How does a small protein hold on to a helical surface where greasy side chains lie among charged and polar ones? It has to cover the hydrocarbon without stranding a charge or burying an unpaired hydrogen-bonding group. Our example is a site on protein unc-45 homolog A, isoform X1, from jawed vertebrates.

Here is the target: MTVSGPSTPKPRPVAPGASAAEQLRKEGNELFKCGDYEGALTAYTQALGLGATPQDQAILHRNRAACHLKLEDYDKAETEASKAIEKDGGDVKALYRRSQALEKLGRLDQAVLDLQRCVSLEPKNKVFQEALRNIGGQIQEKVHE

And here is the starting binder, 63 residues long: LSKKQIKDILDILDLRAYWLEIFLIVIEKNKGKWSKERTEKAIAGNAQNFKNFISGIIKVIKE

Modelled complex:
Amino acid sequence: MTVSGPSTPKPRPVAPGASAAEQLRKEGNELFKCGDYEGALTAYTQALGLGATPQDQAILHRNRAACHLKLEDYDKAETEASKAIEKDGGDVKALYRRSQALEKLGRLDQAVLDLQRCVSLEPKNKVFQEALRNIGGQIQEKVHE
Amino acid sequence: LSKKQIKDILDILDLRAYWLEIFLIVIEKNKGKWSKERTEKAIAGNAQNFKNFISGIIKVIKE
């Protein structure tokens, strides 16, 4: 039990487990909003190491994918988004982020399949609609004949 | 049906037609490159996406 006392802004004395992992996830979210994607990655990684629930693991992998996209680490972004999708196949954020990574890697066939899933889950989402038409157009252009 | 409902249904149908066209292009491009299992998985995914499409139309009709 802690009564008071300043410590480093990131660590606080809490019992290990889900509560500490949730605090690190929220800290990672704040770092991401500030544009500190390396710091956000560190916080999300620490949260994973504290035994996050399977549901929280999916969120943490999805958030790590977003960090890797911002850092232009597209292979890592794809890998992390795939881990999130394995735990929740209907995670539209993870699907969308994987499609963005796949597009940058030139893997348009896989990217468009992820976007088709996004559109099927959220048909009125204009961001998904526009991304699907963009990547679909690139696929059609590569059919040169 | 209202004009809004008709427009929403037509937008959903247009999205389905477009992505089906693109899906078929992807299947043809990978003919002979994908395993039988990989191809069957992609087709099953497209079938599941069709079920979601139908649910979306039903929601528009119900408001």
């Amino acid at each position: 039990m802690t009564v008071s006392g300043p410590s480093t802004p990131k660590p606080r004395p809490v019992a290990p487990g889900a509560s500490a992992a949730e605090q690190l996830r929220k800290e990672g979210n704040e770092l991401f909003k500030c544009g500190d994607y390396e710091g956000a990655l560190t916080a999300y990684t620490q949260a994973l190491g504290l035994g996050a629930t399977p549901q929280d693991q999916a969120i943490l992998h999805r958030n790590r994918a977003a960090c890797h996209l911002k850092l232009e680490d597209y292979d890592k972004a794809e890998t992390e988004a795939s881990k999130a999708i394995e735990k929740d196949g209907g995670d539209v954020k993870a699907l969308y982020r994987r499609s963005q990574a796949l597009e940058k890697l030139g893997r348009l066939d896989q990217a468009v399949l992820d976007l088709q899933r996004c559109v099927s889950l959220e048909p009125k989402n204009k961001v998904f609609q526009e991304a699907l038409r963009n990547i679909g157009g690139q696929i059609q252009e590569k059919v040169h004949e | 049906l209202s004009k809004k409902q008709i427009k929403d249904i037509l937008d959903i149908l247009d999205l389905r037609a477009y992505w089906l066209e693109i899906f078929l292009i992807v299947i043809e491009k990978n003919k002979g490159k994908w395993s039988k299992e990989r191809t069957e998985k992609a087709i099953a995914g497209n079938a599941q996406n069709f079920k979601n499409f139908i649910s979306g139309i039903i929601k528009v009709i119900k408001e």

None of these binders has been made or assayed, so every structure and outcome is a prediction. The binder's first helix runs along the target from Lys124 to Asp109, while its second touches Ser120. We compare each variant with the baseline, the best design so far.

## Y18V and E21D

This pair is predicted to bind more weakly. In the baseline, the binder's Tyr18 packs against the target's Arg133 and hydrogen-bonds to the backbone there and at Gly137, while Glu21 hydrogen-bonds to target Gln140. Both replacements are shorter, but without a reliable pose we cannot tell which matters.

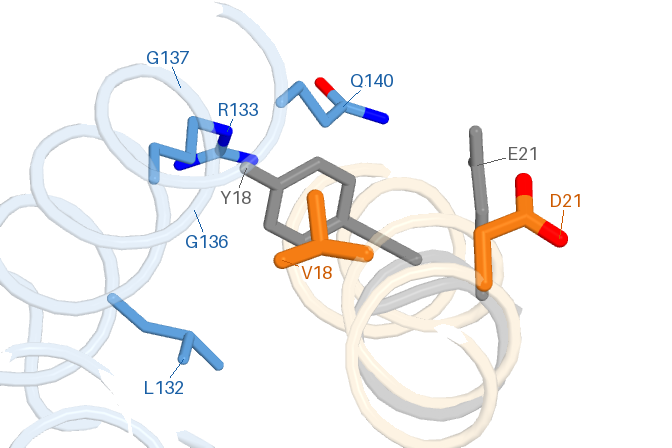
Y18V and E21D near target Arg133, Gly137 and Gln140, with old side chains gray, new ones orange and target residues blue. Dashes in these pictures mark polar contacts in a single prediction; some don't hold up in repeat predictions, and the text doesn't count them.

## E21K

Predicted binding is essentially unchanged. Lysine gives up the hydrogen bond to target Gln140 and only grazes it, so that bond seems dispensable.

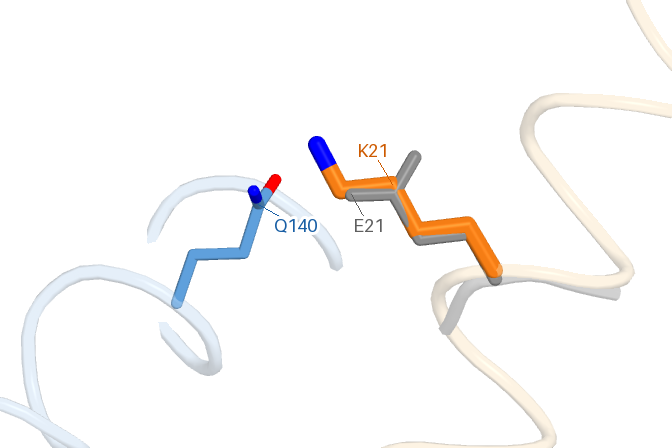
E21K beside target Gln140.

## L15P and F23M

This variant falls far behind in the prediction, with no dependable pose. The binder's Leu15 had packed against target Val119 and Gln129, and Phe23 against Leu113. Proline lacks the backbone hydrogen a helix needs, and methionine replaces a rigid ring with a flexible chain; either could be responsible.

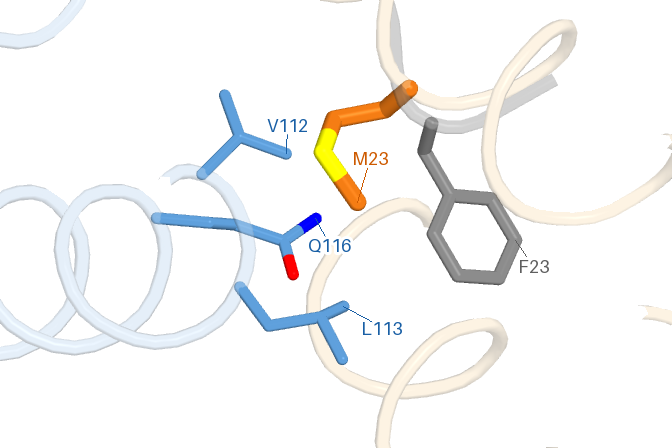
F23M near target Val112, Leu113 and Gln116.

## Q48E

The prediction hardly moves. Binder position 48 only brushes target Arg117 before and after, so the new negative charge forms no salt bridge. Tyr18 adds packing against target Gly136, to no evident benefit.

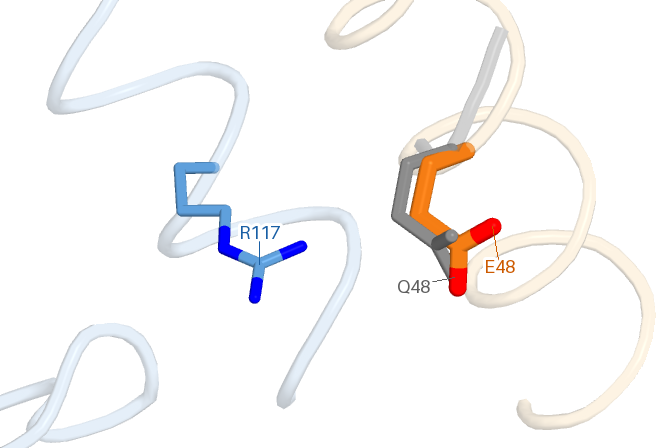
Q48E beside target Arg117.

## D14E and F23R

Together these underperform in silico, and the pose is uncertain. The binder's Asp14 has no lasting target contact, which makes Phe23 the likelier cause: arginine would put a charge against the target's nonpolar Leu113.

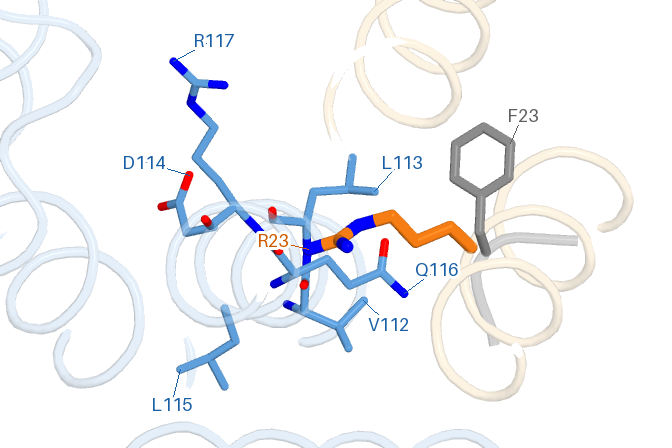
F23R laid onto the earlier design's pose, near target Val112, Leu113 and Gln116.

## R38M and N49H

Here the prediction is for weaker binding. Binder position 38 skims target Gln110 and Leu113 with either side chain. His49 still packs against target Ser120 but loses asparagine's hydrogen bond to it, a plausible cost, though this pair cannot isolate it.

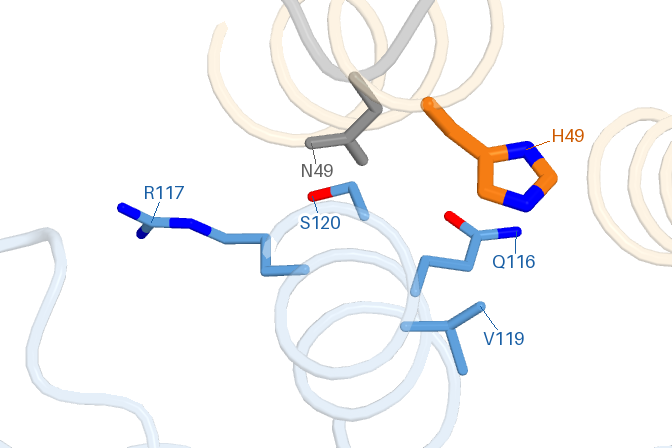
N49H near target Arg117 and Ser120.

## L15F and F23W

The variant underperforms badly in silico. Both substitutions enlarge nonpolar binder residues that already touch the target, Leu15 at Val119 and Gln129, and Phe23 at Leu113. Crowding is possible, but we have no trustworthy pose to show it.

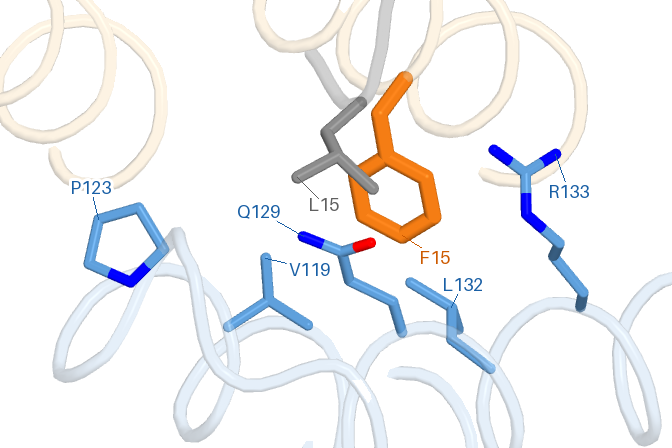
L15F near target Val119, Pro123 and Gln129.

## E21K and N49D

This combination comes out ahead in the prediction. The binder's Asp49 still packs against target Ser120, and now also packs against Arg117 and forms a salt bridge with it. Since E21K alone made little difference, that charge pair is the likely source of the gain. Both substitutions join the baseline.

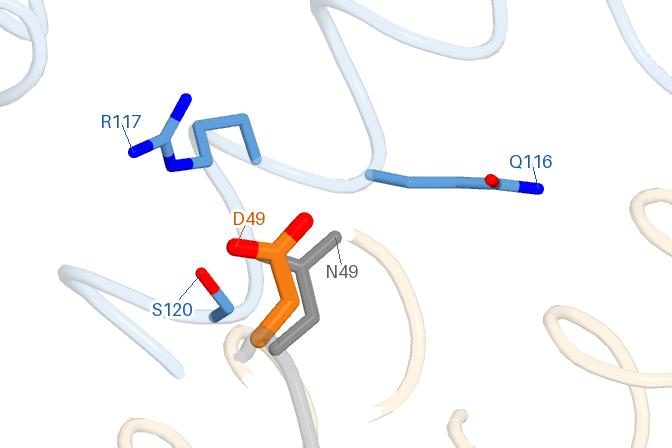
N49D near target Gln116, Arg117 and Ser120.

## Y18Q and I27L

With these two, the binder is predicted to bind more tightly, and we keep both. Yet Gln18 gives up all of tyrosine's steady contacts around target Arg133 and Gln140, and position 27 has none either way.

Elsewhere, the binder's Trp19 stops packing against target Val119 and Ser120, while the second helix engages: Gly45 makes a backbone hydrogen bond to Arg117, Asn52 hydrogen-bonds to Ser120, and Phe53 packs against Val119. The binder may be seated better, though neither substitution can take the credit alone.

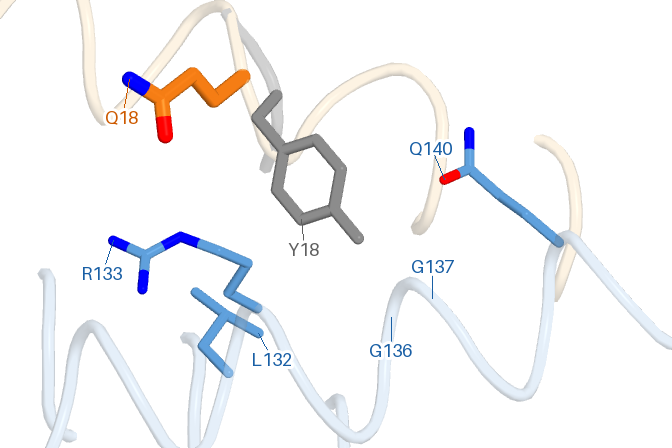
Y18Q near target Arg133, Gly136, Gly137 and Gln140.

## D8E and Q48M

Predicted binding is much weaker. The binder's Glu8 keeps aspartate's charge but loses the salt bridge to target Lys124. Met48 loses the packing against Arg117 that glutamine makes in this baseline, and the hydrogen bonds from Gly45 and Asn52 go too. Both helices seem to loosen their hold.

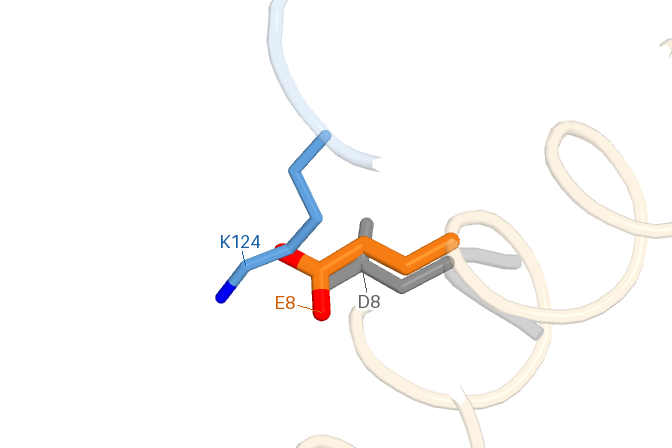
D8E beside target Lys124, with the old binder laid onto the new pose.

## F23L and F53Y

This pair comes out far behind in the prediction, with no credible pose. Leucine offers target Leu113 less surface than Phe23 does, and tyrosine adds a hydroxyl where the binder's Phe53 meets target Val119 and Ser120. Either could disturb the fit.

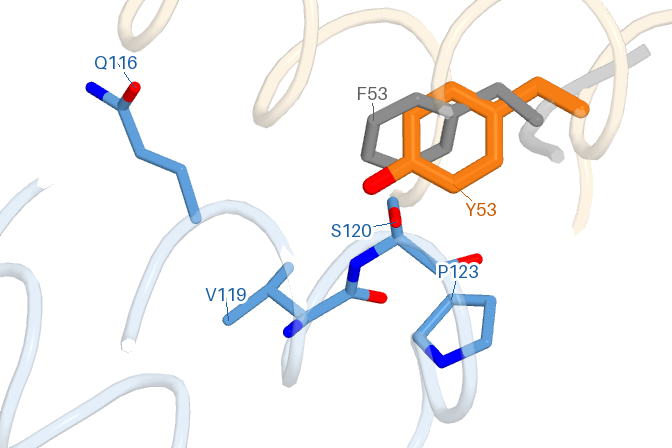
F53Y laid onto the earlier design's pose, near target Val119, Ser120 and Pro123.

## K29R and D49R

The variant is predicted to bind far more weakly, and its placement is unresolved. Arginine at binder position 29 could in principle keep lysine's salt bridge to target Asp109. At 49, it puts a positive charge opposite target Arg117, so repulsion there is the stronger suspect.

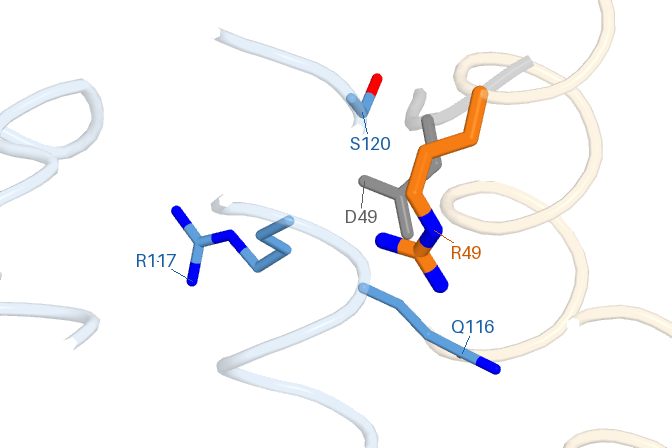
D49R near target Gln116, Arg117 and Ser120.

## D8Y and K29Y

In silico, this pair underperforms by a wide margin and yields no reliable pose. Tyrosine cannot form either salt bridge, Asp8's to target Lys124 or Lys29's to target Asp109. The first helix plausibly loses an anchor at each end.

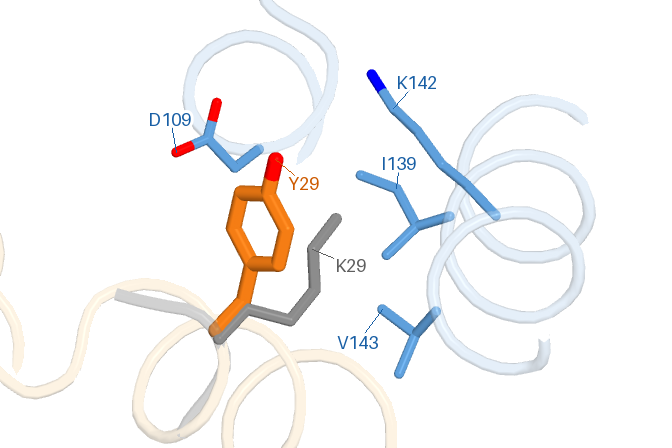
K29Y near target Asp109, Ile139 and Val143.

## W19S

This substitution outperforms the baseline in silico and is carried forward. Serine gives up tryptophan's packing against target Gln116 and Leu132 but keeps the backbone hydrogen bond to Gln116. The binder's Ile22 now packs against Leu132, suggesting that the bulky ring was in the way of a better fit.

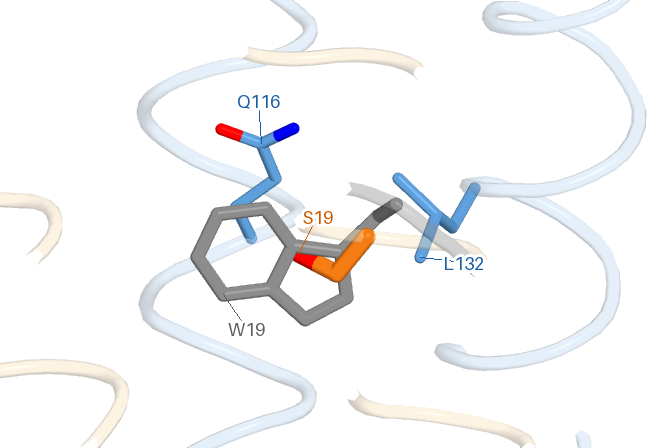
W19S near target Gln116 and Leu132.

## I12V and E63D

Shortening these two side chains leaves the variant behind in the prediction. The binder's Ile12 packs against target Pro123, which valine hardly reaches. At the binder's tail, Asp63 loses only a glancing contact with target Lys124, so the lost packing is the likelier explanation.

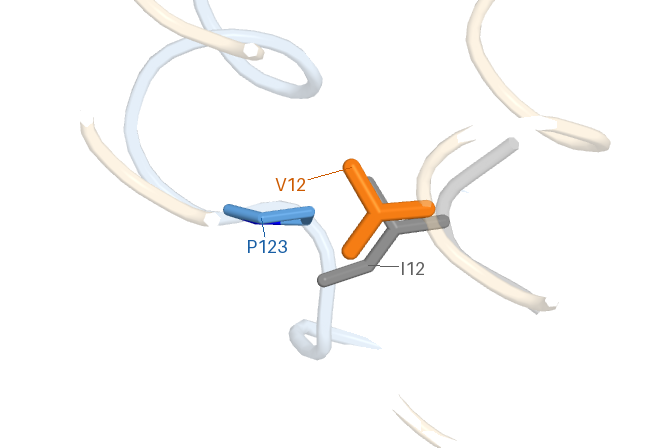
I12V beside target Pro123.

## D8Y and F53T

We see weaker predicted binding. The binder's Tyr8 still packs against target Lys124, but without the salt bridge. Thr53 loses phenylalanine's packing against target Val119 and only grazes Ser120, and Ile22 lets go of Leu132. New packing between Ser19 and target Gln116 apparently cannot compensate.

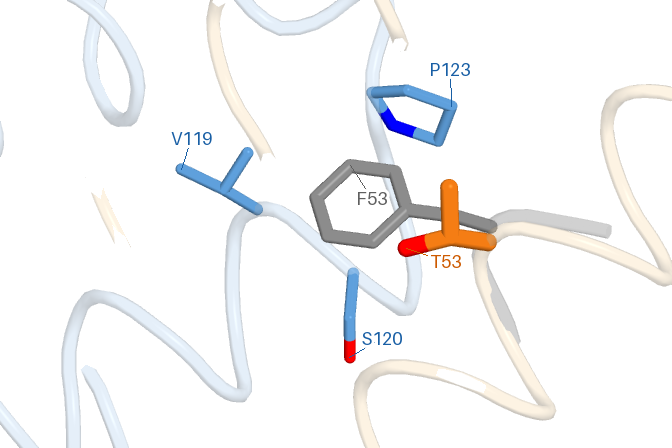
F53T near target Val119, Ser120 and Pro123.

## V26A

This single substitution is predicted to bind much more weakly. The binder's Val26 packs against target Asp109 and Ile139, and alanine is two methyl groups smaller. No dependable pose emerges, but we can infer that filling this space matters.

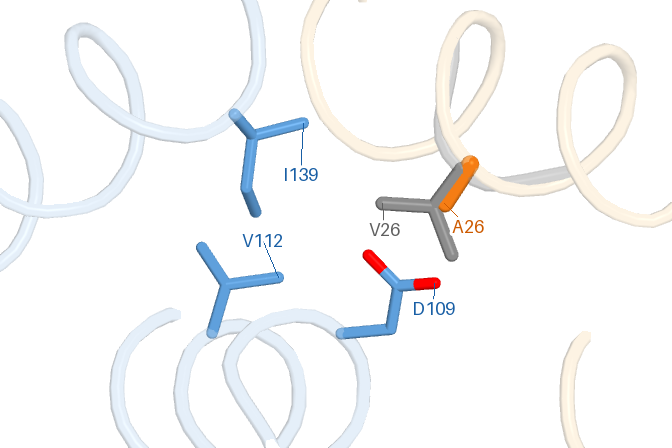
V26A laid onto the earlier design's pose, near target Asp109, Val112 and Ile139.

## R38E

The variant finishes about level in the prediction. The binder's Arg38 only skims target Gln110, and glutamate makes no lasting contact, which may be why a full charge reversal is tolerated.

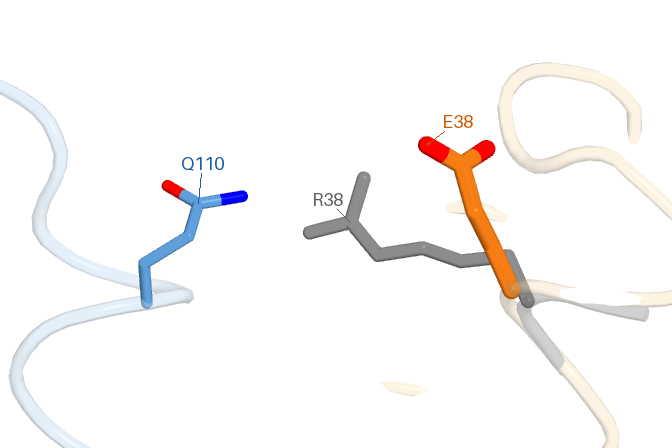
R38E beside target Gln110.

## L15H

On its own, this substitution underperforms in silico. The binder's His15 keeps leucine's contact with target Gln129 but loses Val119 and Pro123, and Ile22 slips off Leu132. A flat, polar ring seems a poor match for this largely nonpolar patch.

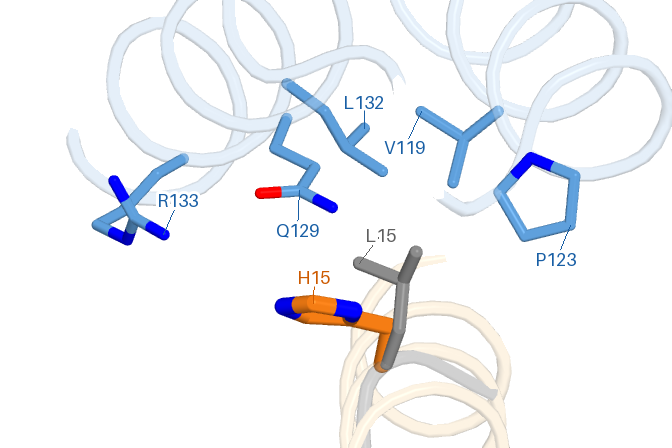
L15H near target Val119, Pro123 and Gln129.

## What the target wants

The best design overall carries Y18Q, W19S, E21K, I27L and N49D. It comes out far ahead of the start in the prediction, with a confidently modelled interface.

Here is its sequence: LSKKQIKDILDILDLRAQSLKIFLIVLEKNKGKWSKERTEKAIAGNAQDFKNFISGIIKVIKE

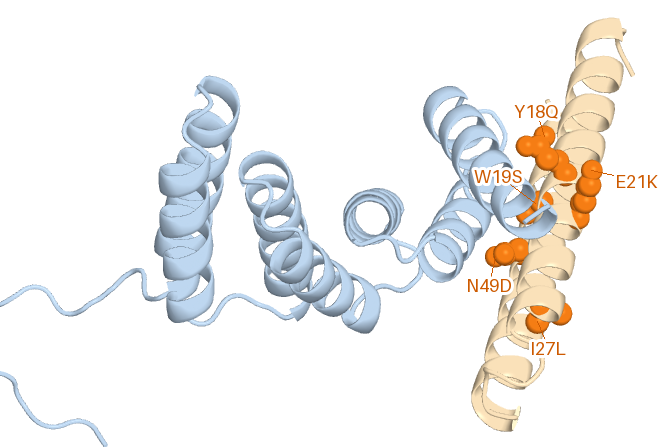
The final complex, with the target pale blue, the binder pale orange and side chains that differ from the start as orange spheres.

The predictions favor a nonpolar strip on the binder: Ile12 against target Pro123, Leu15 against Val119 and Pro123, Ile22 against Val112 and Leu132, Phe23 against Leu113, Val26 against Ile139, and Phe53 against Val119. Single substitutions support Leu15 and Val26 directly. The case for Ile12, Phe23 and Phe53 rests on paired changes, and Ile22 was never varied.

Around that strip, they favor complementary charges: the binder's Asp8 for target Lys124, Lys29 for Asp109, and Asp49 for Arg117. The binder's Asn30 and Asn52 add hydrogen bonds to Asp109 and Ser120. Small serine is preferred to tryptophan at binder position 19, tyrosine is not required at 18, and positions 21 and 38 tolerate charge reversal.

What the predictions argue against is shrinking the strip's side chains or making them polar, placing a positive charge opposite target Arg117, and assuming that more bulk or a similar side chain will preserve the fit.